# Tuning a nanobody against a cyclophilin-like domain

The surface this nanobody covered was a patchwork of exposed β-strands, a small turn and the end of a helix, with tyrosines and aliphatic side chains lying among scattered charges. It belonged to a cyclophilin-like domain-containing protein from Intestinibaculum porci. Every structure and binding effect described here was a computational prediction, with no experimental measurement behind it.

Target sequence: MKAIIAGKEISISLYQTATAENLMRVLPTGLDFHAFAHEYRAMGRHALNVAHVPMTSKLAKNSLYYDDRLEALCLMKDDVDITPEKRTCLARLSAEDVASLDGLEQFYVYLDNDEE

Starting nanobody: QVQLVESGGGLVQAGGSLRLSCAASGFTSDLLGEHWYRQAPGKEREWVAAIRVSDGRTHYADSVKGRFTISRDNAKNTVYLQMNSLKPEDTAVYYCNVLALTPSNRIEQYWGQGTQVTVSA

Modelled complex:
């Protein structure tokens, strides 16, 4: 999967989970990300299935999660423990790619399949 | 010095049309894309439309799809938002937003001052 932020491409290798496959099936899609204290968050346009996928409360910096309660994609800026809440990890991004977003408060992201 | 100059806002009756413009100047970095956002009183700013500079691909929020069209004049570094079939709920300050890639591989964003759009019933 690639994330396109106004023409800059960030490559994202999704894990092979049911939730990640659900995301792949709704591509291409555009999402409006907002910066929060510890994450970038975008409300999804489609609810994704989290049945039988690994769930964790200990979120890793630079990792992309799906939060089924918020119906949101969450890109972590920091390591965070959200107990008792849980999310499923979709991918890990490079520190360089996440650092390229530093200072953005709100940004649109176009998510697409890899080149055809 | 980077400048974004928005224009074209105003008062219009429901069902009417407006065309917003955002002229960008002073950029020395590669422009990546241009967006329109809007903020109604007492609400969070929301994304409206996006255009990618490299290939002209466009995207729209569901609330404006089929009514609004974003376009770009590459020669003038100007982005437009054609707003048709306007509704009172479209009343907001509309902001131009430009993303550019710095030489240090960081994305910078620039906001316009906003232009008021008021749609009367």
């Amino acid at each position: 999967m690639k994330a396109i932020i106004a023409g800059k491409e960030i490559s994202i290798s999704l894990y092979q989970t049911a939730t990640a496959e659900n995301l792949m099936r709704v591509l291409p899609t555009g999402l409006d990300f907002h910066a929060f204290a510890h994450e970038y968050r975008a409300m999804g346009r489609h609810a994704l299935n989290v049945a039988h996928v690994p769930m964790t409360s200990k979120l890793a910096k630079n990792s992309l999660y799906y939060d089924d309660r918020l119906e949101a994609l969450c890109l972590m800026k920091d390591d965070v423990d959200i107990t008792p809440e849980k999310r499923t990890c979709l991918a890990r991004l490079s520190a360089e790619d996440v650092a390229s977003l530093d200072g953005l408060e709100q940004f649109y992201v176009y998510l697409d399949n890899d080149e055809e | 010095q980077v400048q974004l100059v928005e224009s074209g806002g105003g008062l219009v009756q429901a069902g009417g049309s407006l065309r917003l413009s955002c002229a960008a100047s002073g950029f020395t970095s590669d422009l990546l894309g241009e967006h329109w956002y809007r903020q109604a009183p007492g609400k969070e700013r929301e994304w409206v439309a996006a255009i990618r500079v490299s290939d002209g691909r466009t995207h729209y929020a569901d609330s404006v799809k089929g009514r609004f069209t974003i376009s770009r004049d590459n020669a003038k570094n100007t982005v437009y938002l054609q707003m048709n079939s306007l509704k009172p709920e479209d009343t907001a300050v509309y902001y131009c937003n430009v993303l550019a890639l710095t030489p240090s591989n960081r994305i910078e964003q620039y906001w316009g001052q906003g232009t008021q759009v008021t749609v009367s019933a």

Residues are numbered sequentially along each chain, not by an antibody scheme. At the start, the nanobody's framework and CDR2 gathered around target Tyr108 and Tyr110, CDR1 lay by the target's Ala6–Gly7 turn, and CDR3 reached target Ser100 and Leu104. Each trial mutated the nanobody and was compared with the incumbent, the best design up to that point.

## Trial 1: R106L+E108P

R106L+E108P was predicted to be strongly deleterious. In CDR3, Arg106 had only grazed target Ser100 and Asp102, and Glu108 target Leu104. The variant had no reliable pose, a loss those faint contacts did not explain, though proline may have constrained the loop.

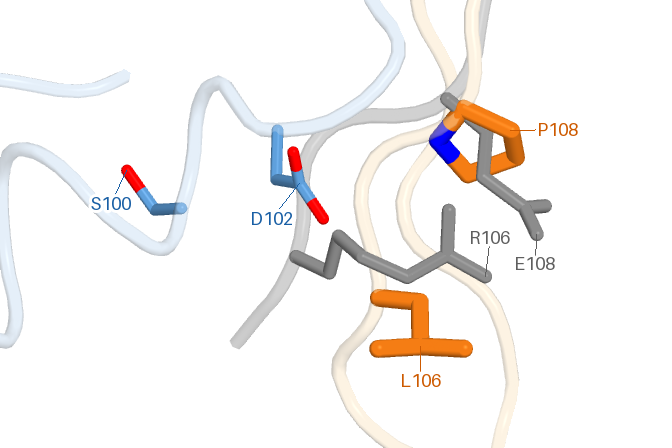
R106L+E108P overlaid on the earlier pose near target Ser100 and Asp102, with old side chains gray, new ones orange and target residues blue. Only one of the repeated predictions is pictured each time, with dashes for its possible hydrogen bonds; a bond that most other predictions lack is treated as absent in the text.

## Trial 2: L32Q+L99V

A strongly deleterious effect was predicted for L32Q+L99V. Leu32 in CDR1 had rested against target Ala6 and Gly7, and Leu99 in CDR3 against Ala6. The variant could not be placed with confidence; valine may have been too short to cover the turn.

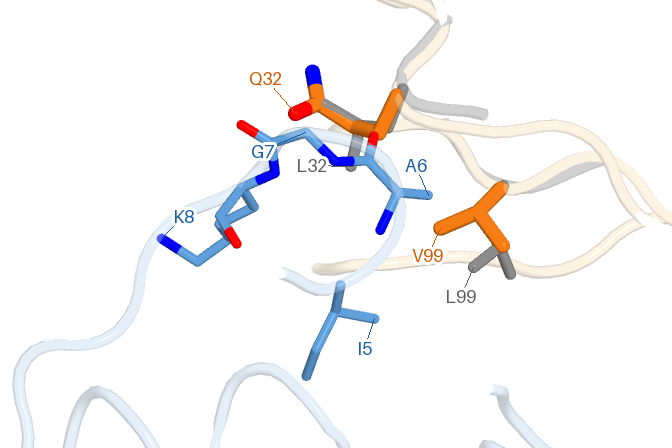
L32Q+L99V overlaid on the earlier pose, with target Ile5 through Lys8.

## Trial 3: H59L+I107Y

H59L+I107Y was predicted to be beneficial and became the incumbent. In CDR2, Leu59 lay against target Tyr108 and Tyr110, as histidine had. In CDR3, Tyr107 kept the backbone hydrogen bond to target Ser100 and the packing on Ile5 and Leu104. It gave up target Lys8 but spread onto Ala6, Ser100 and Leu101 and hydrogen-bonded to the Ile5 backbone. That broader fit may have helped, although the mutations were not separated.

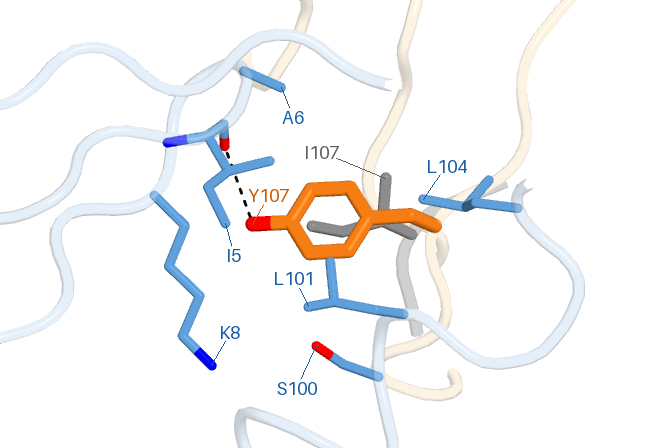
I107Y among target Ile5, Ala6, Lys8, Ser100, Leu101 and Leu104.

## Trial 4: L32R+Y107I

The prediction for L32R+Y107I was strongly deleterious. Leu32 had by now only skimmed the target's turn, while reverting Tyr107 removed the hydroxyl that bonded to target Ile5. No dependable pose emerged to show what went wrong in this background.

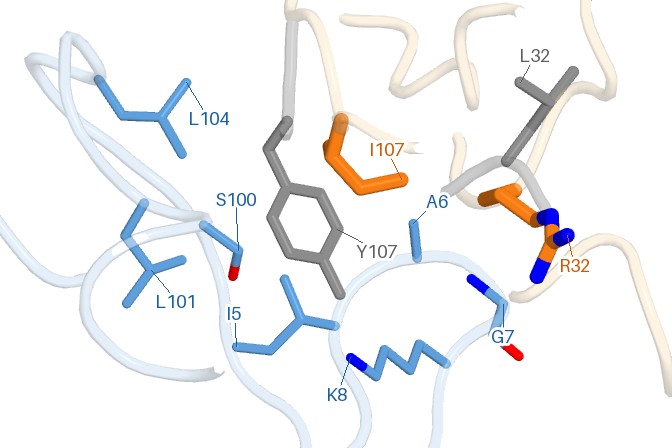
L32R+Y107I overlaid on the earlier pose, with target Ile5, Ala6, Ser100 and Leu104.

## Trial 5: G33F+R106Y

G33F+R106Y was predicted to be highly deleterious. Gly33 in CDR1 had sat just within reach of target Ala6, and Arg106 now formed a salt bridge with target Asp102. The pose became uncertain, perhaps because phenylalanine crowded the turn or tyrosine could not replace the charge.

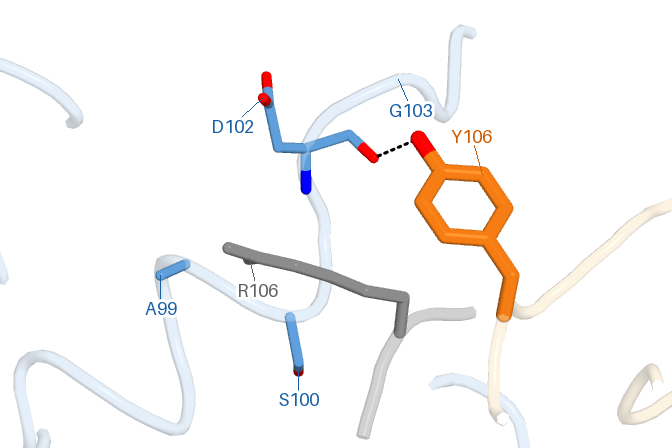
R106Y beside target Ala99, Ser100, Asp102 and Gly103.

## Trial 6: L59F+L99Y

For L59F+L99Y, the predicted effect was strongly deleterious. Leu59 had covered target Tyr108 and Tyr110, and Leu99 had bridged target Ala6 and Leu104. Larger rings may have fitted these sites poorly, but there was no trustworthy pose to check.

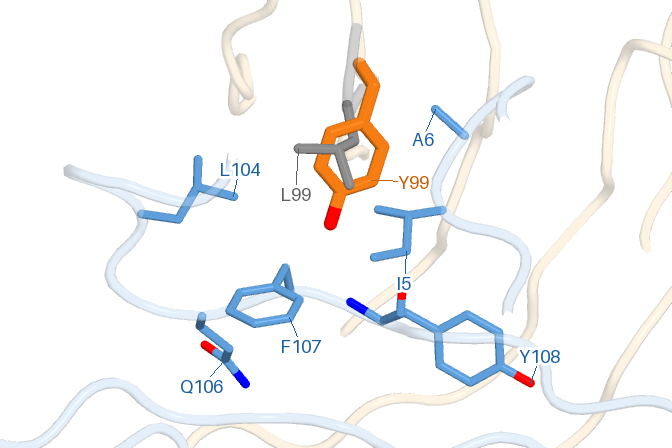
L99Y overlaid on the earlier pose, with target Ile5, Ala6, Leu104 and Phe107.

## Trial 7: Y107S+Q109L

Y107S+Q109L was predicted to be severely deleterious. Serine removed most of the bulk between target Ile5 and Leu104, and leucine lacked the amide with which CDR3's Gln109 had bonded to the target Gln106 backbone. Either loss could explain why the variant found no convincing pose.

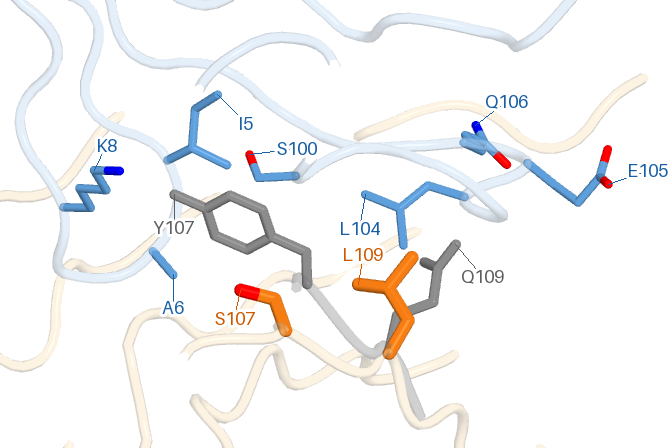
Y107S+Q109L overlaid on the earlier pose, with target Ile5, Ser100, Leu104 and Gln106.

## Trial 8: G33V+R106K

G33V+R106K came with a strongly deleterious prediction. Valine added a branched, nonpolar group near target Ala6. Lysine kept the charge facing target Asp102 but lacked arginine's broad hydrogen-bonding tip. With the pose unresolved, neither could be singled out.

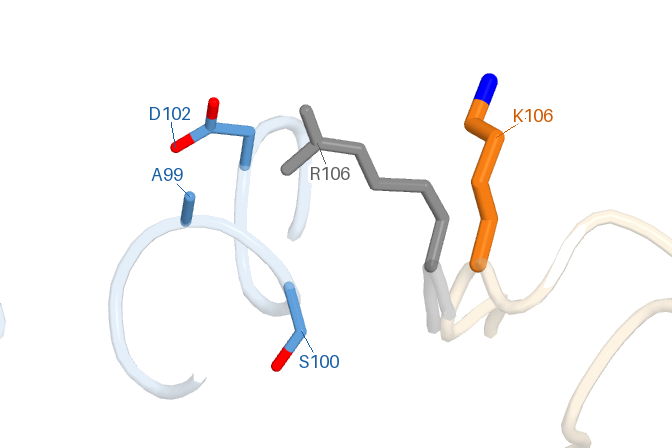
R106K overlaid on the earlier pose, with target Ala99, Ser100 and Asp102.

## Trial 9: G33T+L59H

G33T+L59H was predicted to be beneficial, and the incumbent now differed from the start by Thr33 and Tyr107. The restored His59 still lay on target Tyr108 and Tyr110. Thr33 only brushed target Ala6 and Gly7, but its neighbor Leu32 gained a backbone hydrogen bond with Ala6. A small polar side chain may have helped seat CDR1, though the reversion could also have contributed.

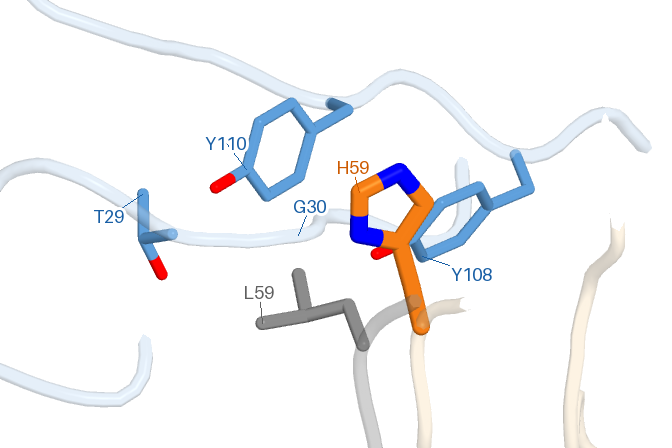
L59H with target Thr29, Gly30, Tyr108 and Tyr110.

## Trial 10: L31K+R57K

The effect of L31K+R57K was predicted to be neutral, so the incumbent stayed. Position 31 in CDR1 remained at the fringe of the target's turn. In CDR2, Lys57 lost arginine's hydrogen bond to target Tyr110 and its salt bridge with Asp112, and Leu32's bond to target Ala6 also disappeared. These interactions apparently mattered little here.

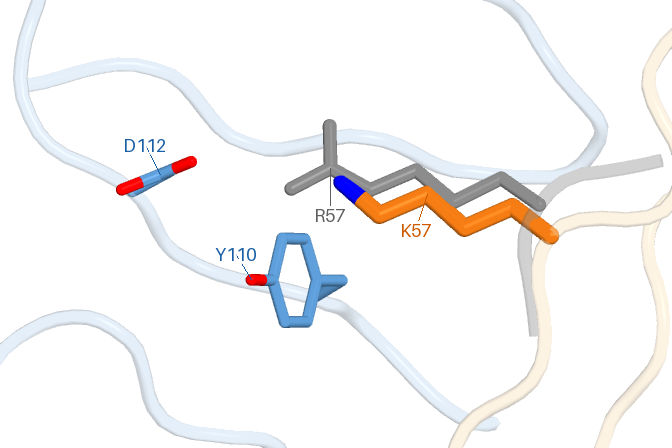
R57K near target Tyr110 and Asp112.

## Trial 11: R52H+L99Y

R52H+L99Y was predicted to be strongly deleterious. In CDR2, Arg52 had pressed on target Gly7, whereas histidine made only glancing contacts. Tyr99 kept target Ala6 and traded Leu104 for Phe107 and a hydrogen bond to the Tyr108 backbone. The new contacts did not explain the loss, but this second setback involving Tyr99 suggested an awkward fit.

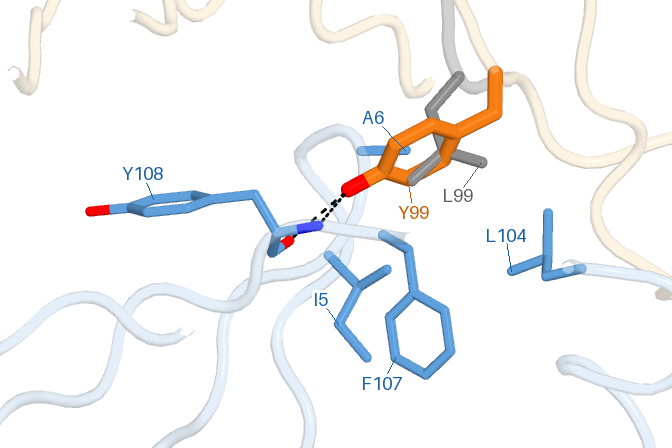
L99Y among target Ile5, Ala6, Leu104, Phe107 and Tyr108.

## Trial 12: A50Y+Y107G

A severely deleterious result was predicted for A50Y+Y107G, which yielded no credible pose. Ala50 in CDR2 had sat against target Tyr108, possibly leaving no room for a ring. Glycine at 107 meanwhile removed the whole side chain lying between target Ile5 and Leu104.

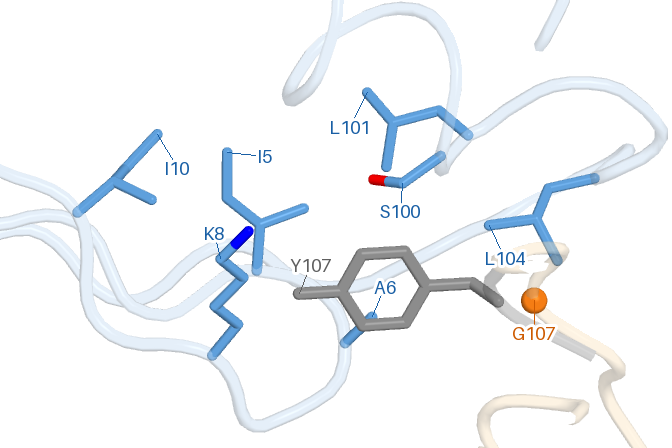
Y107G with target Ile5, Ala6, Ser100, Leu101 and Leu104.

## Trial 13: L32R+Y107I

This time L32R+Y107I was predicted to be beneficial, and it was carried forward. Ile107 lost tyrosine's bond to target Ile5 but kept the packing on Ile5, Ala6 and Leu104 and the backbone bond to Ser100. Arg32 merely grazed target Ala6. Elsewhere, the nanobody's Tyr37 gained a hydrogen bond to target Asp32, and its Leu99 shifted from target Leu104 to Ile5 and Phe107.

The same mutations had fared badly in trial 4, with Gly33 and Leu59 in place of Thr33 and His59. Their predicted value depended on the background.

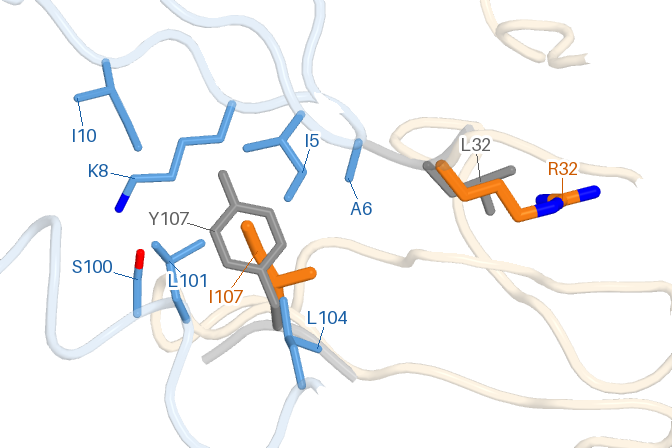
L32R+Y107I with target Ile5, Ala6, Lys8, Ser100 and Leu104.

## Trial 14: R57G+R106F

R57G+R106F was predicted to be highly deleterious. Gly57 lost arginine's hold on target Tyr110, and Phe106 gave up target Asp102 for a faint touch on Tyr15. The pose shifted, breaking the hydrogen bonds from nanobody Arg45 to target Gln106 and from nanobody Asn105 to target Lys8. Since weakening position 57's contacts had been tolerated earlier, losing Arg106 seemed the likelier cause.

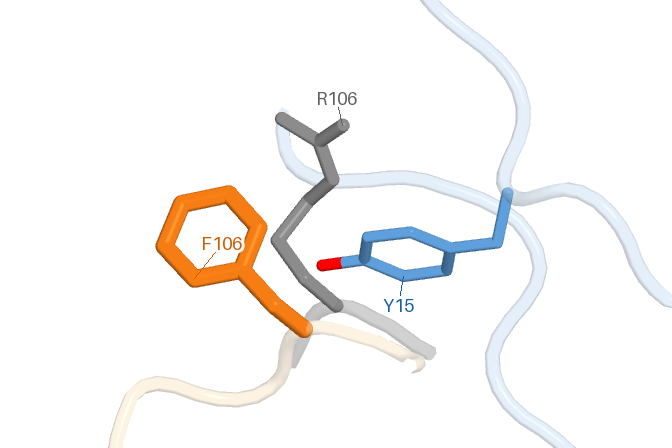
R106F near target Tyr15, with the old binder overlaid on the new pose.

## Trial 15: L31M+R52F

A beneficial effect was predicted for L31M+R52F, which became the incumbent. Met31 settled onto target Gly7, which leucine had only skimmed. Phe52 packed against target Ile4 and Tyr110, where arginine had just grazed Ile4. Arg32 gained a backbone bond with target Ala6, while Arg57 lost its hydrogen bond to target Tyr110. A flexible methionine and a nonpolar ring plausibly suited this uncharged patch, though their shares were unknown.

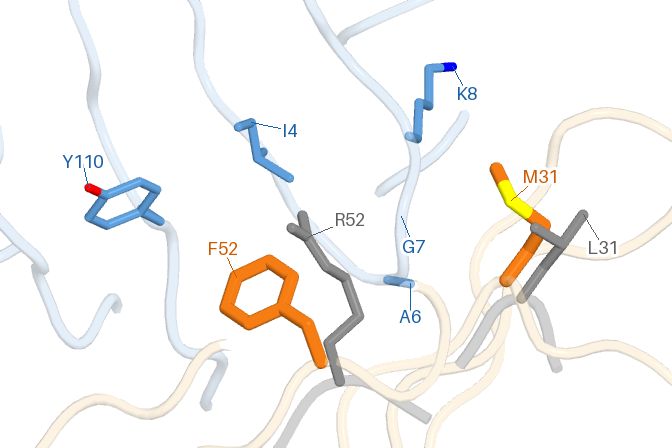
L31M+R52F with target Ile4, Ala6, Gly7, Lys8 and Tyr110.

## Trial 16: T33M+R106I

T33M+R106I was predicted to be strongly deleterious. Thr33 now hydrogen-bonded to the target Ala6 backbone, and Arg106 paired with target Asp102. Neither nonpolar replacement could supply those interactions, which may explain why no reliable pose remained.

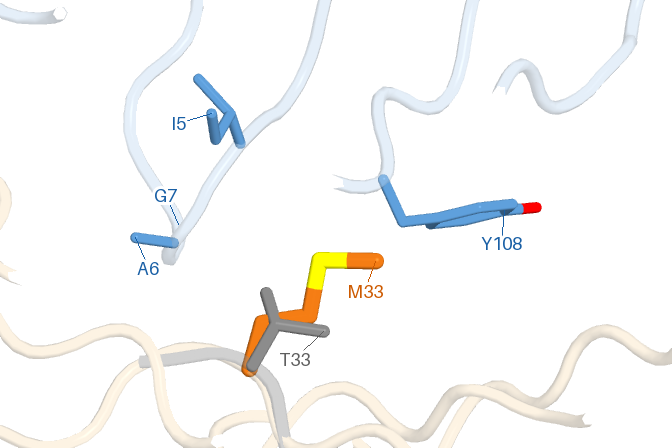
T33M overlaid on the earlier pose, with target Ile5, Ala6, Gly7 and Tyr108.

## Trial 17: M31I+H35I

The CDR1 pair M31I+H35I was predicted to be severely deleterious. Ile31 lost methionine's contact with target Gly7, and Ile35 only grazed target Tyr108, where histidine had packed. Arg32 and Thr33 both lost their hydrogen bonds to target Ala6, suggesting that the loop had loosened.

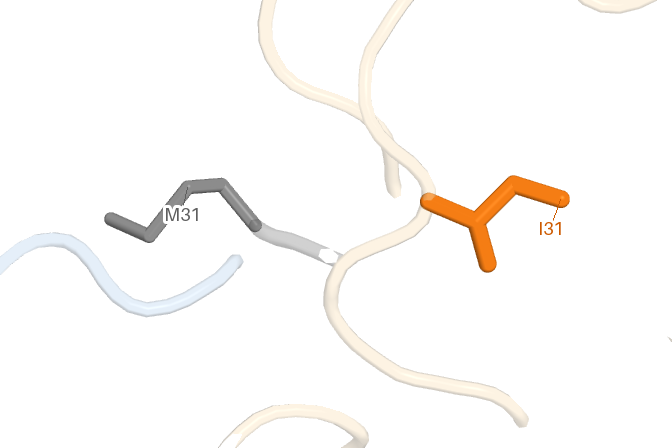
M31I with the old binder overlaid on the new pose and no target residue close enough to draw.

## Trial 18: T33I+Q109N

T33I+Q109N was predicted to be deleterious. Ile33 packed on target Ala6 but lacked threonine's hydrogen bond. The shorter Asn109 kept target Leu104 and the Gln106 backbone but no longer bonded to the Glu105 backbone. The added packing apparently did not make up for the lost bonds.

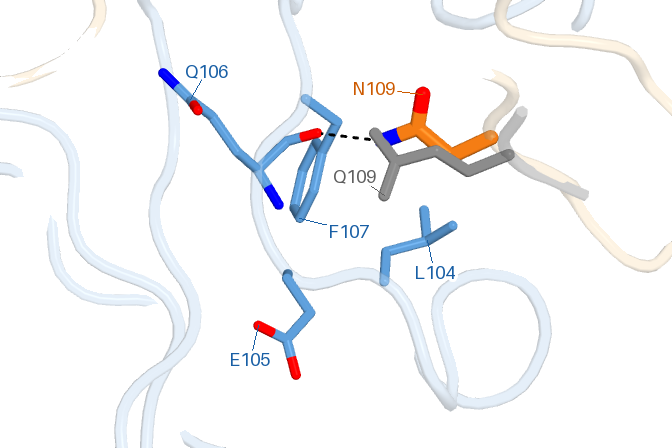
Q109N with target Leu104, Glu105, Gln106 and Phe107.

## Trial 19: R32I+T33A

For R32I+T33A, the prediction was strongly deleterious. Ile32 packed on target Gly7 and Ala33 only brushed it, leaving neither bonded to target Ala6. Nanobody Met31 lost target Gly7, Tyr37 lost target Asp32, and Arg57 approached the like-charged target Lys2. Unfastening CDR1 seemed to disturb the wider interface.

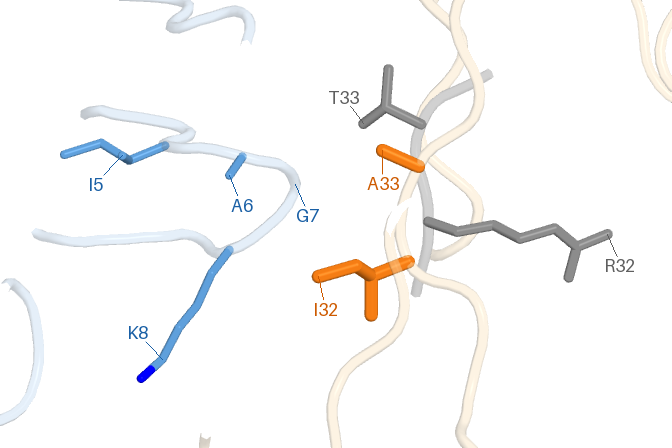
R32I+T33A with target Ile5 through Lys8.

## What this target wanted

The best design came from trial 15. It carried L31M+L32R+G33T+R52F and was predicted to be a large improvement on the start, with a confidently modelled interface.

Final nanobody: QVQLVESGGGLVQAGGSLRLSCAASGFTSDMRTEHWYRQAPGKEREWVAAIFVSDGRTHYADSVKGRFTISRDNAKNTVYLQMNSLKPEDTAVYYCNVLALTPSNRIEQYWGQGTQVTVSA

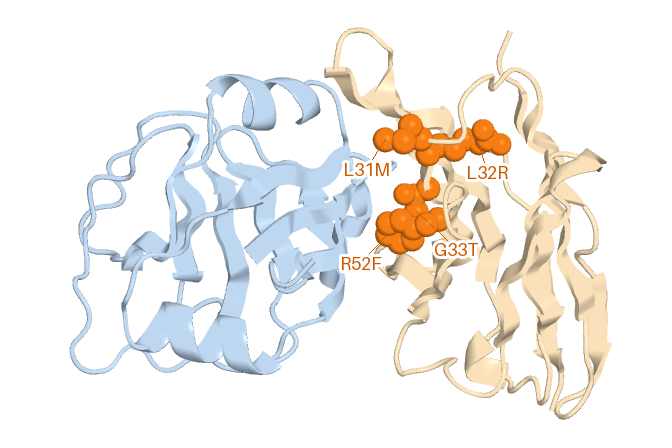
The final complex, with the target pale blue, the nanobody pale orange and side chains that differ from the start as orange spheres.

Because mutations came in pairs, the preferences at each position remained inferences. In CDR1, the predictions favored Met31 over target Gly7, with the backbone of residue 32 and the hydroxyl of Thr33 bonded to target Ala6. Every nonpolar substitution at 33 accompanied a setback.

Around target Tyr108 and Tyr110, they favored a small Ala50, the rings of His35 and His59, and Phe52 reaching across to target Ile4. Arg57's salt bridge appeared dispensable. The framework's Tyr37, Arg45 and Trp47, never mutated, held target Asp32, Gln106 and Tyr108 between them.

In CDR3, they favored leucine at 99, a substantial hydrophobic side chain at 107 between target Ile5 and Leu104, and glutamine at 109 to reach the target's backbone. Arg106 faced target Asp102, and no variant replacing it fared well, even with lysine. Overall, the predictions argued against shrinking 107, enlarging 50 or 99, and trading polar anchors for nonpolar bulk.